# Editing a minibinder against an Actinomycetes alpha/beta hydrolase

The target was an alpha/beta hydrolase from Actinomycetes.

Target sequence: MAPETVFGVPTRWERDSDKVAVLLPGAAYVPARPLLHLARTVLVRRGWSVQEIWWETPETRDQDEMAAWVMEQARAALDAEGDVPRVLLVAKSLGSFAAPLAAERGLPAIWLTPLLRYALVADALRRSREPALLVGGGADRSWDGKTAVATGHEYIEIPGADHGLEGEDAVESARMLVDATTAMDRFVAALG

Starting binder sequence: MSREEARLLYERLFKHVFRASEKYRRLLAKGGDNDFDRDFLDELEKEIIKDMEFLVYIYRRYLS

Predicted complex (target, then binder):
């Protein structure tokens, strides 16, 4: 089922028509929040068209049902882009349940606070062959540094950062955003 | 951000926060006894609060 939207406001930025980044949110972490906003800013400034996805998750207590739902949303979003030569997936938290789809389609990706504690995500990242960047917090329950290393992908673990990639102190939280944004900028630049 | 852009973002975020809050309340009423359900509720709670603060900021900064 396609995502329900009641916003009516365009969520797309047009730049180069040959490269599009699709941004998947978290459960309630919307694209307007700092990490996804800065991801968009990096991408737009480097010539990528960007499609933000705003969604309302189903009321389910079942992990498999939620993962299937996220995958269907990601599939619909990617299919809507058609035959664009270059596609990059950027996903926050719950959006990382799309990792099997990224692996299946051979997509490069940025995974912000991916849910590494769930085997579906970890296994997909281990089999993904395209470039990926994993950004996680050392204090995030959903992140596991050994799992990130085992994927073989570029990763950054930000010491003390929680699931929002924030700390207790405002200055430290600002530095965490700089670190995450710097890693994203370098990754996108390397994709060319 | 222009006043018009802020108004559109405000309306989008308001609907999101309202619906997310209703969902959170209904999930609390069901109760949950597995790790995923608890993780999901914890995430909703934290992010709804931050979205609410953002909504107030947009209103006061651009629309008041």
């Amino acid at each position: 089922m396609a995502p329900e939207t009641v916003f009516g406001v365009p969520t797309r930025w047009e730049r180069d028509s040959d490269k599009v980044a699709v941004l998947l949110p978290g459960a309630a972490y919307v694209p307007a929040r700092p990490l996804l906003h800065l991801a968009r800013t990096v991408l737009v400034r480097r010539g990528w068209s960007v499609q933000e996805i705003w969604w309302e998750t189903p009321e389910t207590r079942d992990q498999d049902e939620m993962a299937a739902w996220v995958m269907e949303q990601a599939r619909a979003a990617l299919d809507a882009e058609g035959d664009v030569p270059r596609v990059l997936l950027v996903a926050k938290s719950l959006g990382s349940f799309a990792a099997p789809l990224a692996a299946e389609r051979g997509l490069p990706a940025i995974w912000l606070t991916p849910l590494l504690r769930y085997a579906l995500v970890a296994d997909a990242l281990r089999r993904s062959r395209e470039p990926a960047l994993l950004v996680g917090g050392g204090a995030d329950r959903s992140w596991d540094g050994k799992t990130a290393v085992a994927t073989g992908h570029e990763y950054i673990e930000i010491p003390g950062a929680d699931h929002g990639l924030e700390g207790e102190d405002a200055v430290e939280s600002a530095r965490m955003l700089v670190d995450a944004t710097t890693a994203m900028d370098r990754f996108v630049a390397a994709l060319g | 951000m222009s006043r018009e852009e802020a108004r559109l973002l405000y309306e989008r975020l308001f609907k999101h926060v309202f619906r997310a809050s209703e969902k959170y309340r209904r999930l609390l009423a069901k109760g949950g006894d597995n790790d995923f359900d608890r993780d999901f509720l914890d995430e909703l709670e934290k992010e709804i609060i931050k979205d609410m603060e953002f909504l107030v900021y947009i209103y006061r900064r651009y629309l008041s």

All structures and binding outcomes below were predicted by computation, and none was measured.

## 1. R12M + K15R

In the starting design, the initial reference, binder Arg12 lay against target Phe7, Val9 and Trp54 and hydrogen-bonded to the Val9 backbone. Binder Lys15 also touched Phe7. The pair of edits was predicted to weaken binding and was dropped. The variant could not be placed reliably on the target. Methionine cannot make arginine's side-chain hydrogen bond, but the cause remained uncertain.

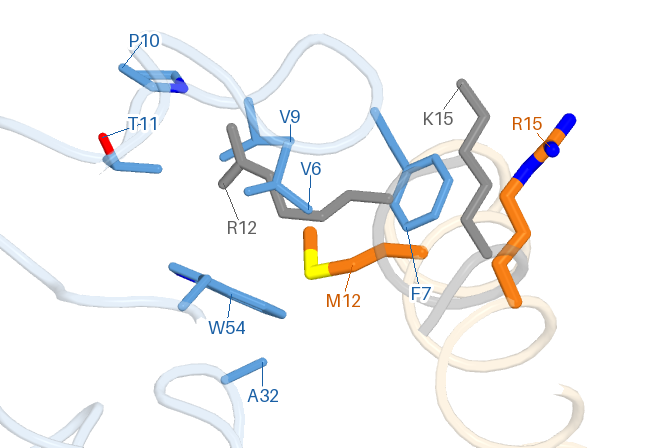
R12M + K15R near target Phe7, Val9 and Trp54, with old side chains in gray, new ones in orange and target residues in blue. Each close-up shows one of several predicted models, with close polar atoms joined by dashes; a bond that most other predictions lack is treated as absent in the text.

## 2. H16E + K23I

Binder His16 rested on target Val30, while binder Lys23 hydrogen-bonded to target Thr57 and touched Glu59. These edits were expected to hurt, so the reference stood. No dependable binding mode emerged. A charge beside the nonpolar Val30, or the loss of a donor for Thr57, may have been responsible.

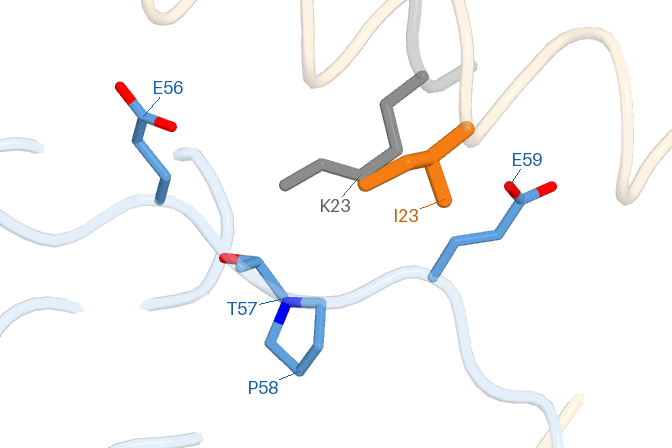
K23I beside target Glu56, Thr57, Pro58 and Glu59.

## 3. R12T + R26N

Binder Arg12 covered target Phe7, Val9 and Trp54, and binder Arg26 formed a salt bridge with target Glu59. Predicted binding weakened, and neither edit was kept. The model left the binder's position uncertain. Threonine may be too short to cover the hydrophobic patch, and neutral asparagine cannot form a salt bridge.

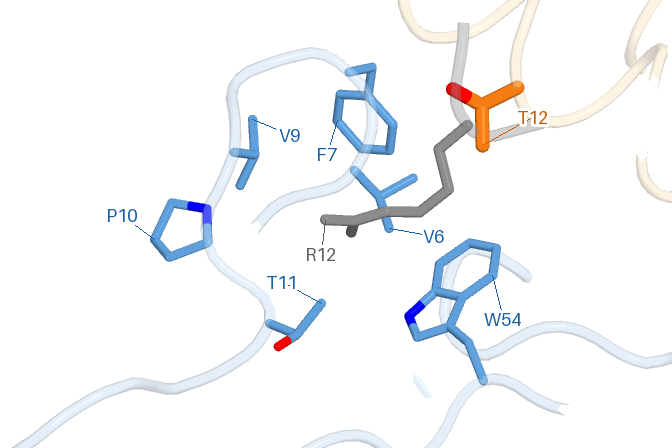
R12T near target Val6, Phe7, Val9 and Trp54.

## 4. D35E + D51N

Binder Asp35 and Asp51, both on the second helix, formed salt bridges with target Arg117 and Arg33, respectively. Together the edits were predicted to strengthen binding, and this variant became the reference.

Binder Glu35 kept its salt bridge and now also lay against Arg117. Binder Asn51 hydrogen-bonded to Arg33 and to the target's Ala28 backbone, and binder His16 gained a bond to the target's Trp55 backbone. Glutamate's longer reach and asparagine's ability both to donate and to accept hydrogen bonds could each have contributed.

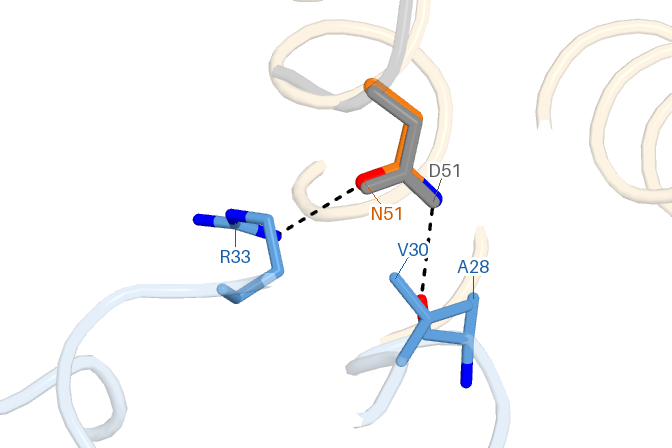
D51N with target Ala28, Val30 and Arg33.

## 5. K30E + E47K

Binder Lys30 paired with target Glu59 and bonded through its backbone to target Arg61. Binder Glu47 lay on target Ala28 and Tyr29 and paired with Arg33. Reversing both charges was expected to hurt badly, and the reference was retained. The variant had no credible placement. Each new residue carried the same charge as its former partner, making repulsion a plausible factor.

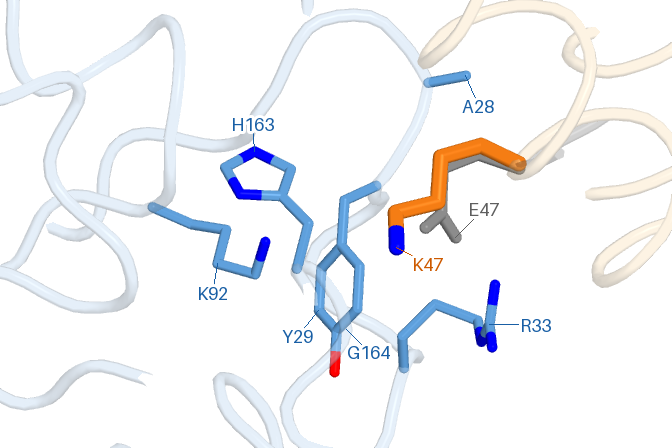
E47K near target Ala28, Tyr29, Arg33 and Lys92.

## 6. R12L + E43I

Binder Arg12 sat on target Phe7, Val9 and Trp54 and bonded to the Val6 and Val9 backbone. Binder Glu43 hydrogen-bonded to target Ser93 and the Ala27 backbone. The combination was predicted to strengthen binding greatly and was adopted as the reference.

Binder Leu12 nestled against Val6, Phe7, Val9 and Trp54, and binder Ile43 met target His163. Binder Glu47 exchanged its salt bridge to Arg33 for backbone hydrogen bonds with target Ala28 and Tyr29. Leucine probably fitted the patch without burying a charge. Since the methionine variant had fared poorly, shape or the accompanying edits presumably mattered as well as hydrophobicity.

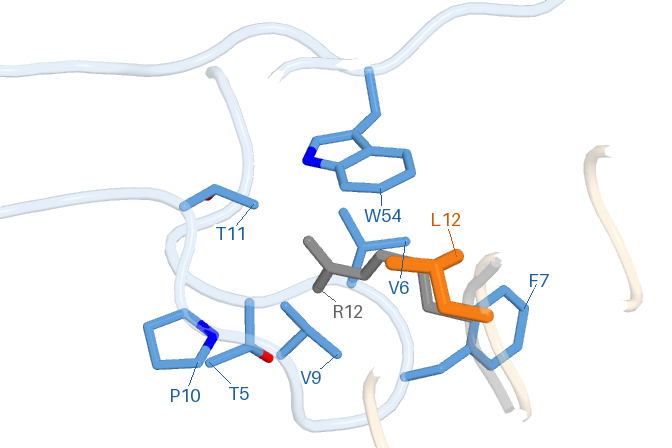
R12L among target Val6, Phe7, Val9 and Trp54.

## 7. L12R + K23H

Binder Leu12 occupied the hydrophobic patch, and binder Lys23 bonded to both the side chain and backbone of target Thr57. A large loss of binding was predicted, leaving the reference unchanged.

Binder Arg12 regained its bond to the target's Val9 backbone but did not touch Val6 or Phe7. Binder His23 still bonded to Thr57, though its backbone partner became target Pro58. Binder Glu47 also lost its bonds to target Ala28 and Tyr29. Poorer coverage of the patch may explain part of the decline.

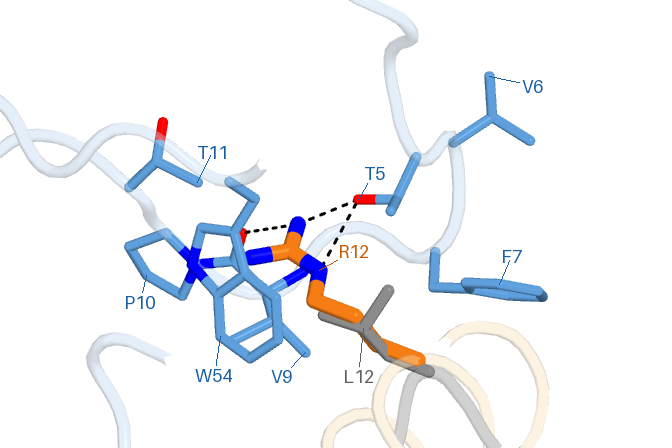
L12R beside target Val6, Phe7, Val9 and Trp54.

## 8. L12R + K50Y

Binder Leu12 contacted target Val6, Phe7, Val9 and Trp54, while binder Lys50 lay against target Arg33 and paired with Glu166. The edits were expected to hurt substantially and were discarded.

Of the patch, binder Arg12 reached only Phe7. Binder Tyr50 touched Arg33 and Glu166 without a salt bridge. The lost hydrophobic contact was a likely contributor, and the tyrosine's own effect could not be separated.

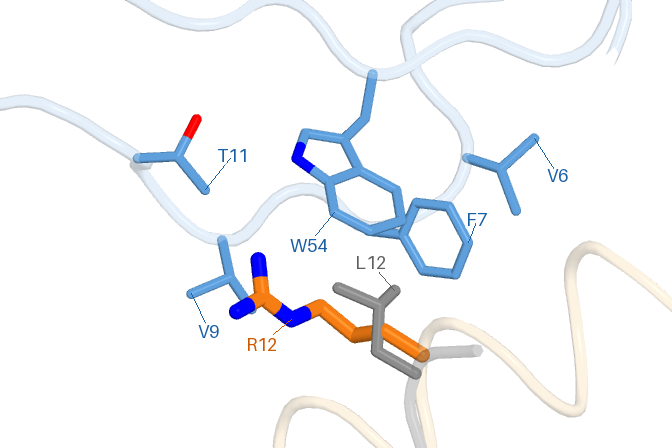
L12R with target Phe7, Val9 and Trp54.

## 9. L27H + F36H

Binder Leu27 touched target Glu59, and binder Phe36 was seated among target Asp62, Gln63, Met66, Phe97 and Tyr118. Modelled binding weakened sharply, so the reference stayed.

Binder His27 contacted target Arg61 instead. Binder His36 merely grazed target Arg117 and Tyr118, and binder Asp39 lost its hydrogen bond to Tyr118. The smaller, more polar ring was probably a poor match for a pocket lined by methionine and aromatic residues.

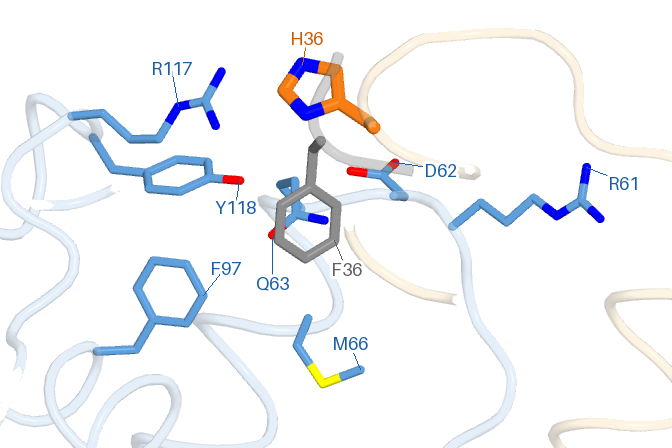
F36H near target Gln63, Met66, Phe97, Arg117 and Tyr118.

## 10. L12R + H16V

Binder Leu12 covered the patch around target Phe7. Binder His16 touched target Ala28 and Val30 and bonded to the Trp55 backbone. This pairing was predicted to weaken binding markedly and was not carried forward.

Binder Arg12 contacted target Phe7, Val9 and Trp54 but missed Val6. Binder Val16 kept the nonpolar contacts and added Trp54, yet could not make the hydrogen bond. Binder Lys23 also lost its bond to the target's Thr57 backbone. The extra contact apparently did not offset these losses.

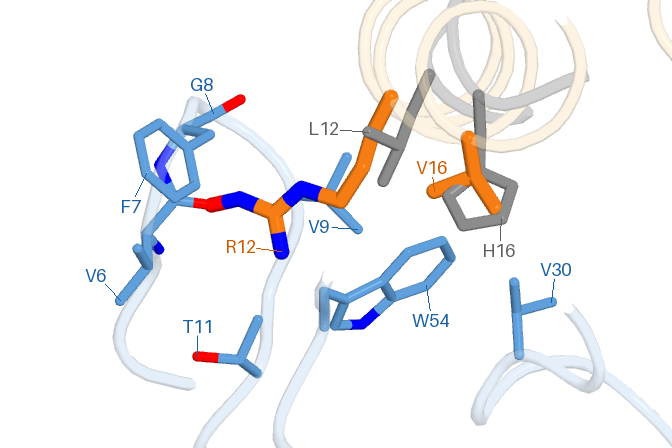
L12R + H16V near target Phe7, Val9, Val30 and Trp54.

## 11. K15R + K50G

Binder Lys15 leaned on target Phe7, and binder Lys50 lay between target Arg33 and Glu166. The two edits were expected to help, and the variant replaced the reference.

Binder Arg15 maintained the Phe7 contact, while binder Gly50 only brushed Arg33 and gave up the Glu166 salt bridge. Binder Leu27 gained contact with target Arg61. Removing a long, positive side chain beside Arg33 may have relieved crowding or repulsion, and arginine may suit the Phe7 ring. The result also suggested that K15R was not the main problem in round 1, although the background differed.

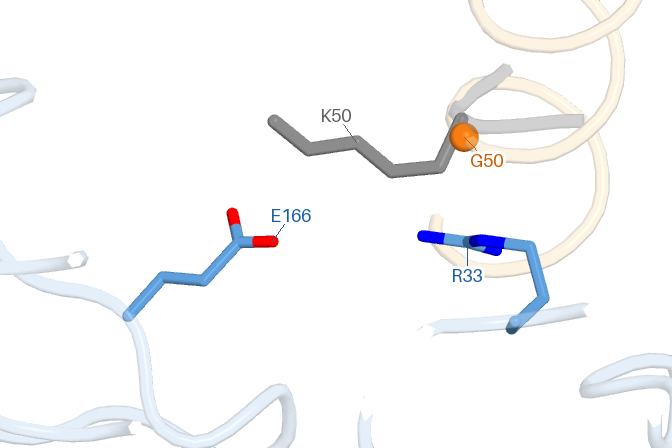
K50G beside target Arg33 and Glu166.

## 12. L12R + H16V

The edits from round 10 were applied to the updated reference, where binder Leu12 still covered the patch and binder His16 still bonded to the target's Trp55 backbone. Again, much weaker binding was predicted, and the reference held.

This time binder Arg12 touched all the same residues as leucine, so contacts alone did not explain its role. A charge in nonpolar surroundings may be costly even when it fits. Binder Val16 again lacked the hydrogen bond, and binder Leu9 lost contact with target Val9 and Ala32.

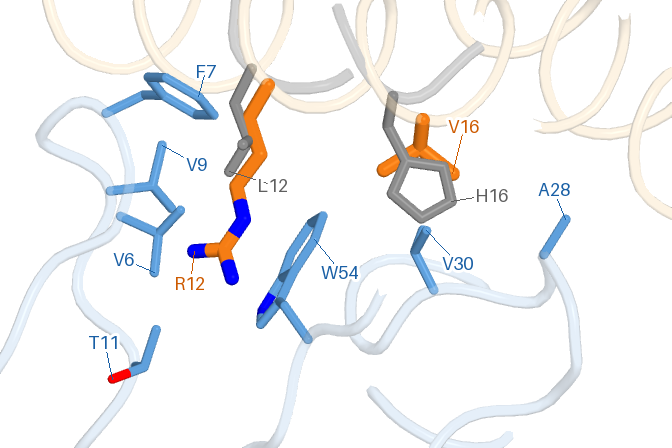
L12R + H16V with target Val6, Phe7, Val9, Ala28, Val30 and Trp54.

## 13. L12R + K23I

Binder Leu12 lay on target Val6, Phe7, Val9 and Trp54, and binder Lys23 bonded to target Thr57. The changes were expected to hurt and were set aside.

Binder Arg12 retained only Val9 and Trp54. Binder Ile23 touched target Thr57 and Glu59 without hydrogen bonding, and binder Lys30 lost its salt bridge to Glu59. Both hydrophobic and polar losses may have contributed. Every return to Arg12 had lowered predicted binding regardless of the accompanying edit, which supported leucine at this position.

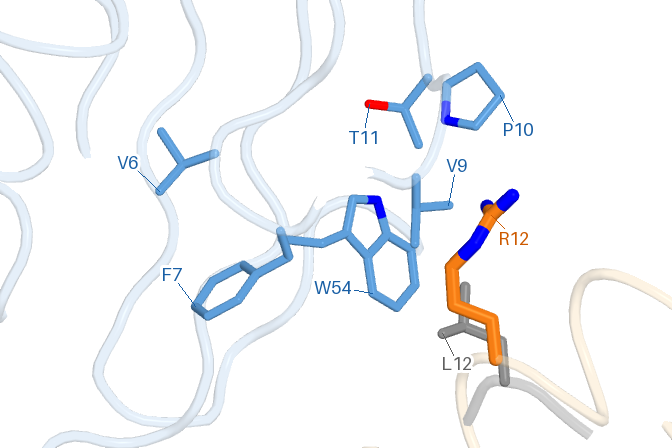
L12R near target Val6, Phe7, Val9 and Trp54.

## 14. D39R + E47I

Binder Asp39 paired with target Arg117 and hydrogen-bonded to Tyr118. Binder Glu47 bonded to the backbone of target Ala27, Ala28 and Tyr29. The edits were predicted to weaken binding severely and were rejected.

No trustworthy complex was obtained. Binder Arg39 would probably repel Arg117. Isoleucine, like lysine in round 5, lacks a side-chain acceptor for the backbone amides of the target loop.

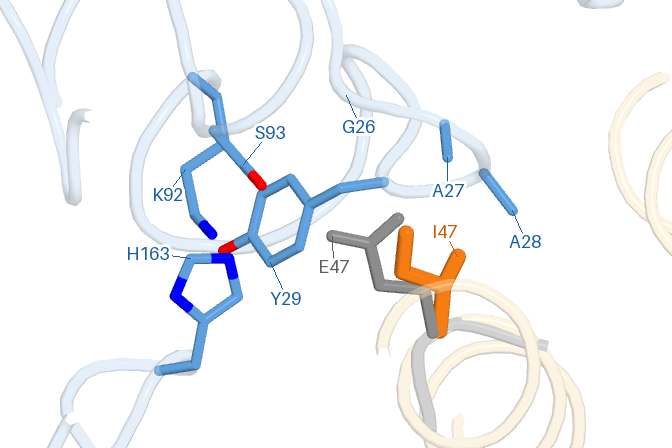
E47I, laid onto the reference pose, near target Gly26, Ala27, Ala28 and Tyr29.

## 15. H16V + F40M

Binder His16 touched target Ala28 and Val30 and bonded to the Trp55 backbone, while binder Phe40 rested on target Ala27 and Met66. Weaker binding was predicted, so the reference was kept.

Binder Val16 preserved the nonpolar contacts but not the hydrogen bond. Binder Met40 made only glancing contact with target Ala27 and Leu94. The lost bond and the missing aromatic ring were both plausible causes.

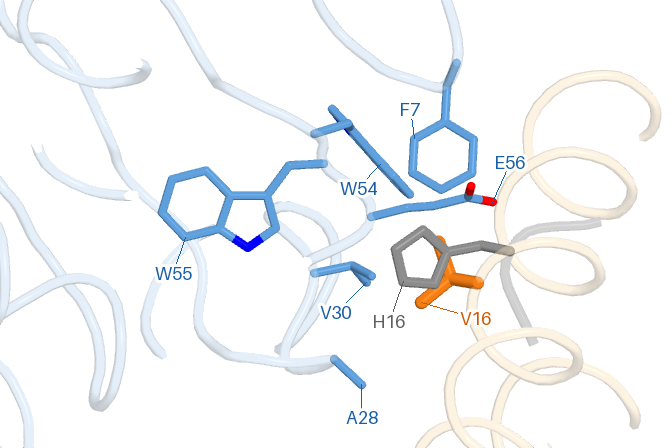
H16V among target Ala28, Val30, Trp54 and Trp55.

## Final design and target preferences

The best design was the round 11 variant, carrying R12L + K15R + D35E + E43I + K50G + D51N. It was predicted to bind far more strongly than the starting design, with a confidently modelled interface.

Final binder sequence: MSREEARLLYELLFRHVFRASEKYRRLLAKGGDNEFDRDFLDILEKEIIGNMEFLVYIYRRYLS

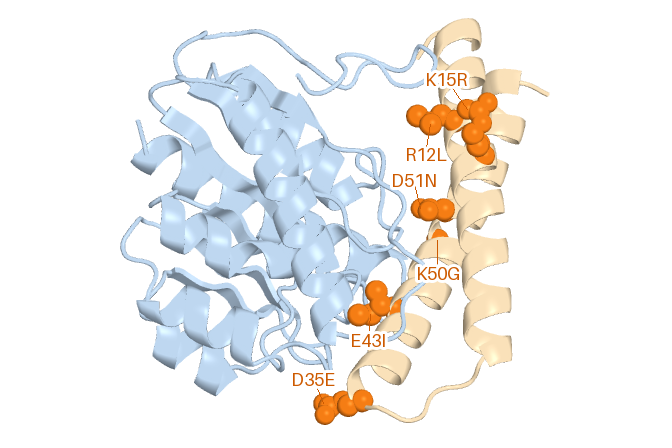
The final complex, with the target in pale blue, the binder in pale orange and side chains differing from the start as orange spheres.

Because edits always came in pairs, individual preferences remain inferences. The predictions favored hydrophobic anchors on both binder helices: Leu12 on the target's Val6, Phe7, Val9 and Trp54, Phe36 in the pocket containing Met66, Phe97 and Tyr118, and Phe40 against Ala27 and Met66. The favored design also placed binder Arg15 on target Phe7 and binder Ile43 on target His163.

Around these anchors, the predictions favored binder side chains able to bond to the target backbone: His16 to Trp55, Lys23 to Thr57, Glu47 to the loop from Ala27 to Tyr29, and Asn51 to Ala28. They also favored positive binder residues at 26 and 30 facing target Glu59, acidic ones at 35 and 39 facing target Arg117, and glycine at 50 beside target Arg33.

The predictions argued against returning arginine to binder position 12, replacing the phenylalanines at 36 and 40, removing the hydrogen-bonding groups at 16, 23 and 47, and reversing the charges at 30, 39 and 47.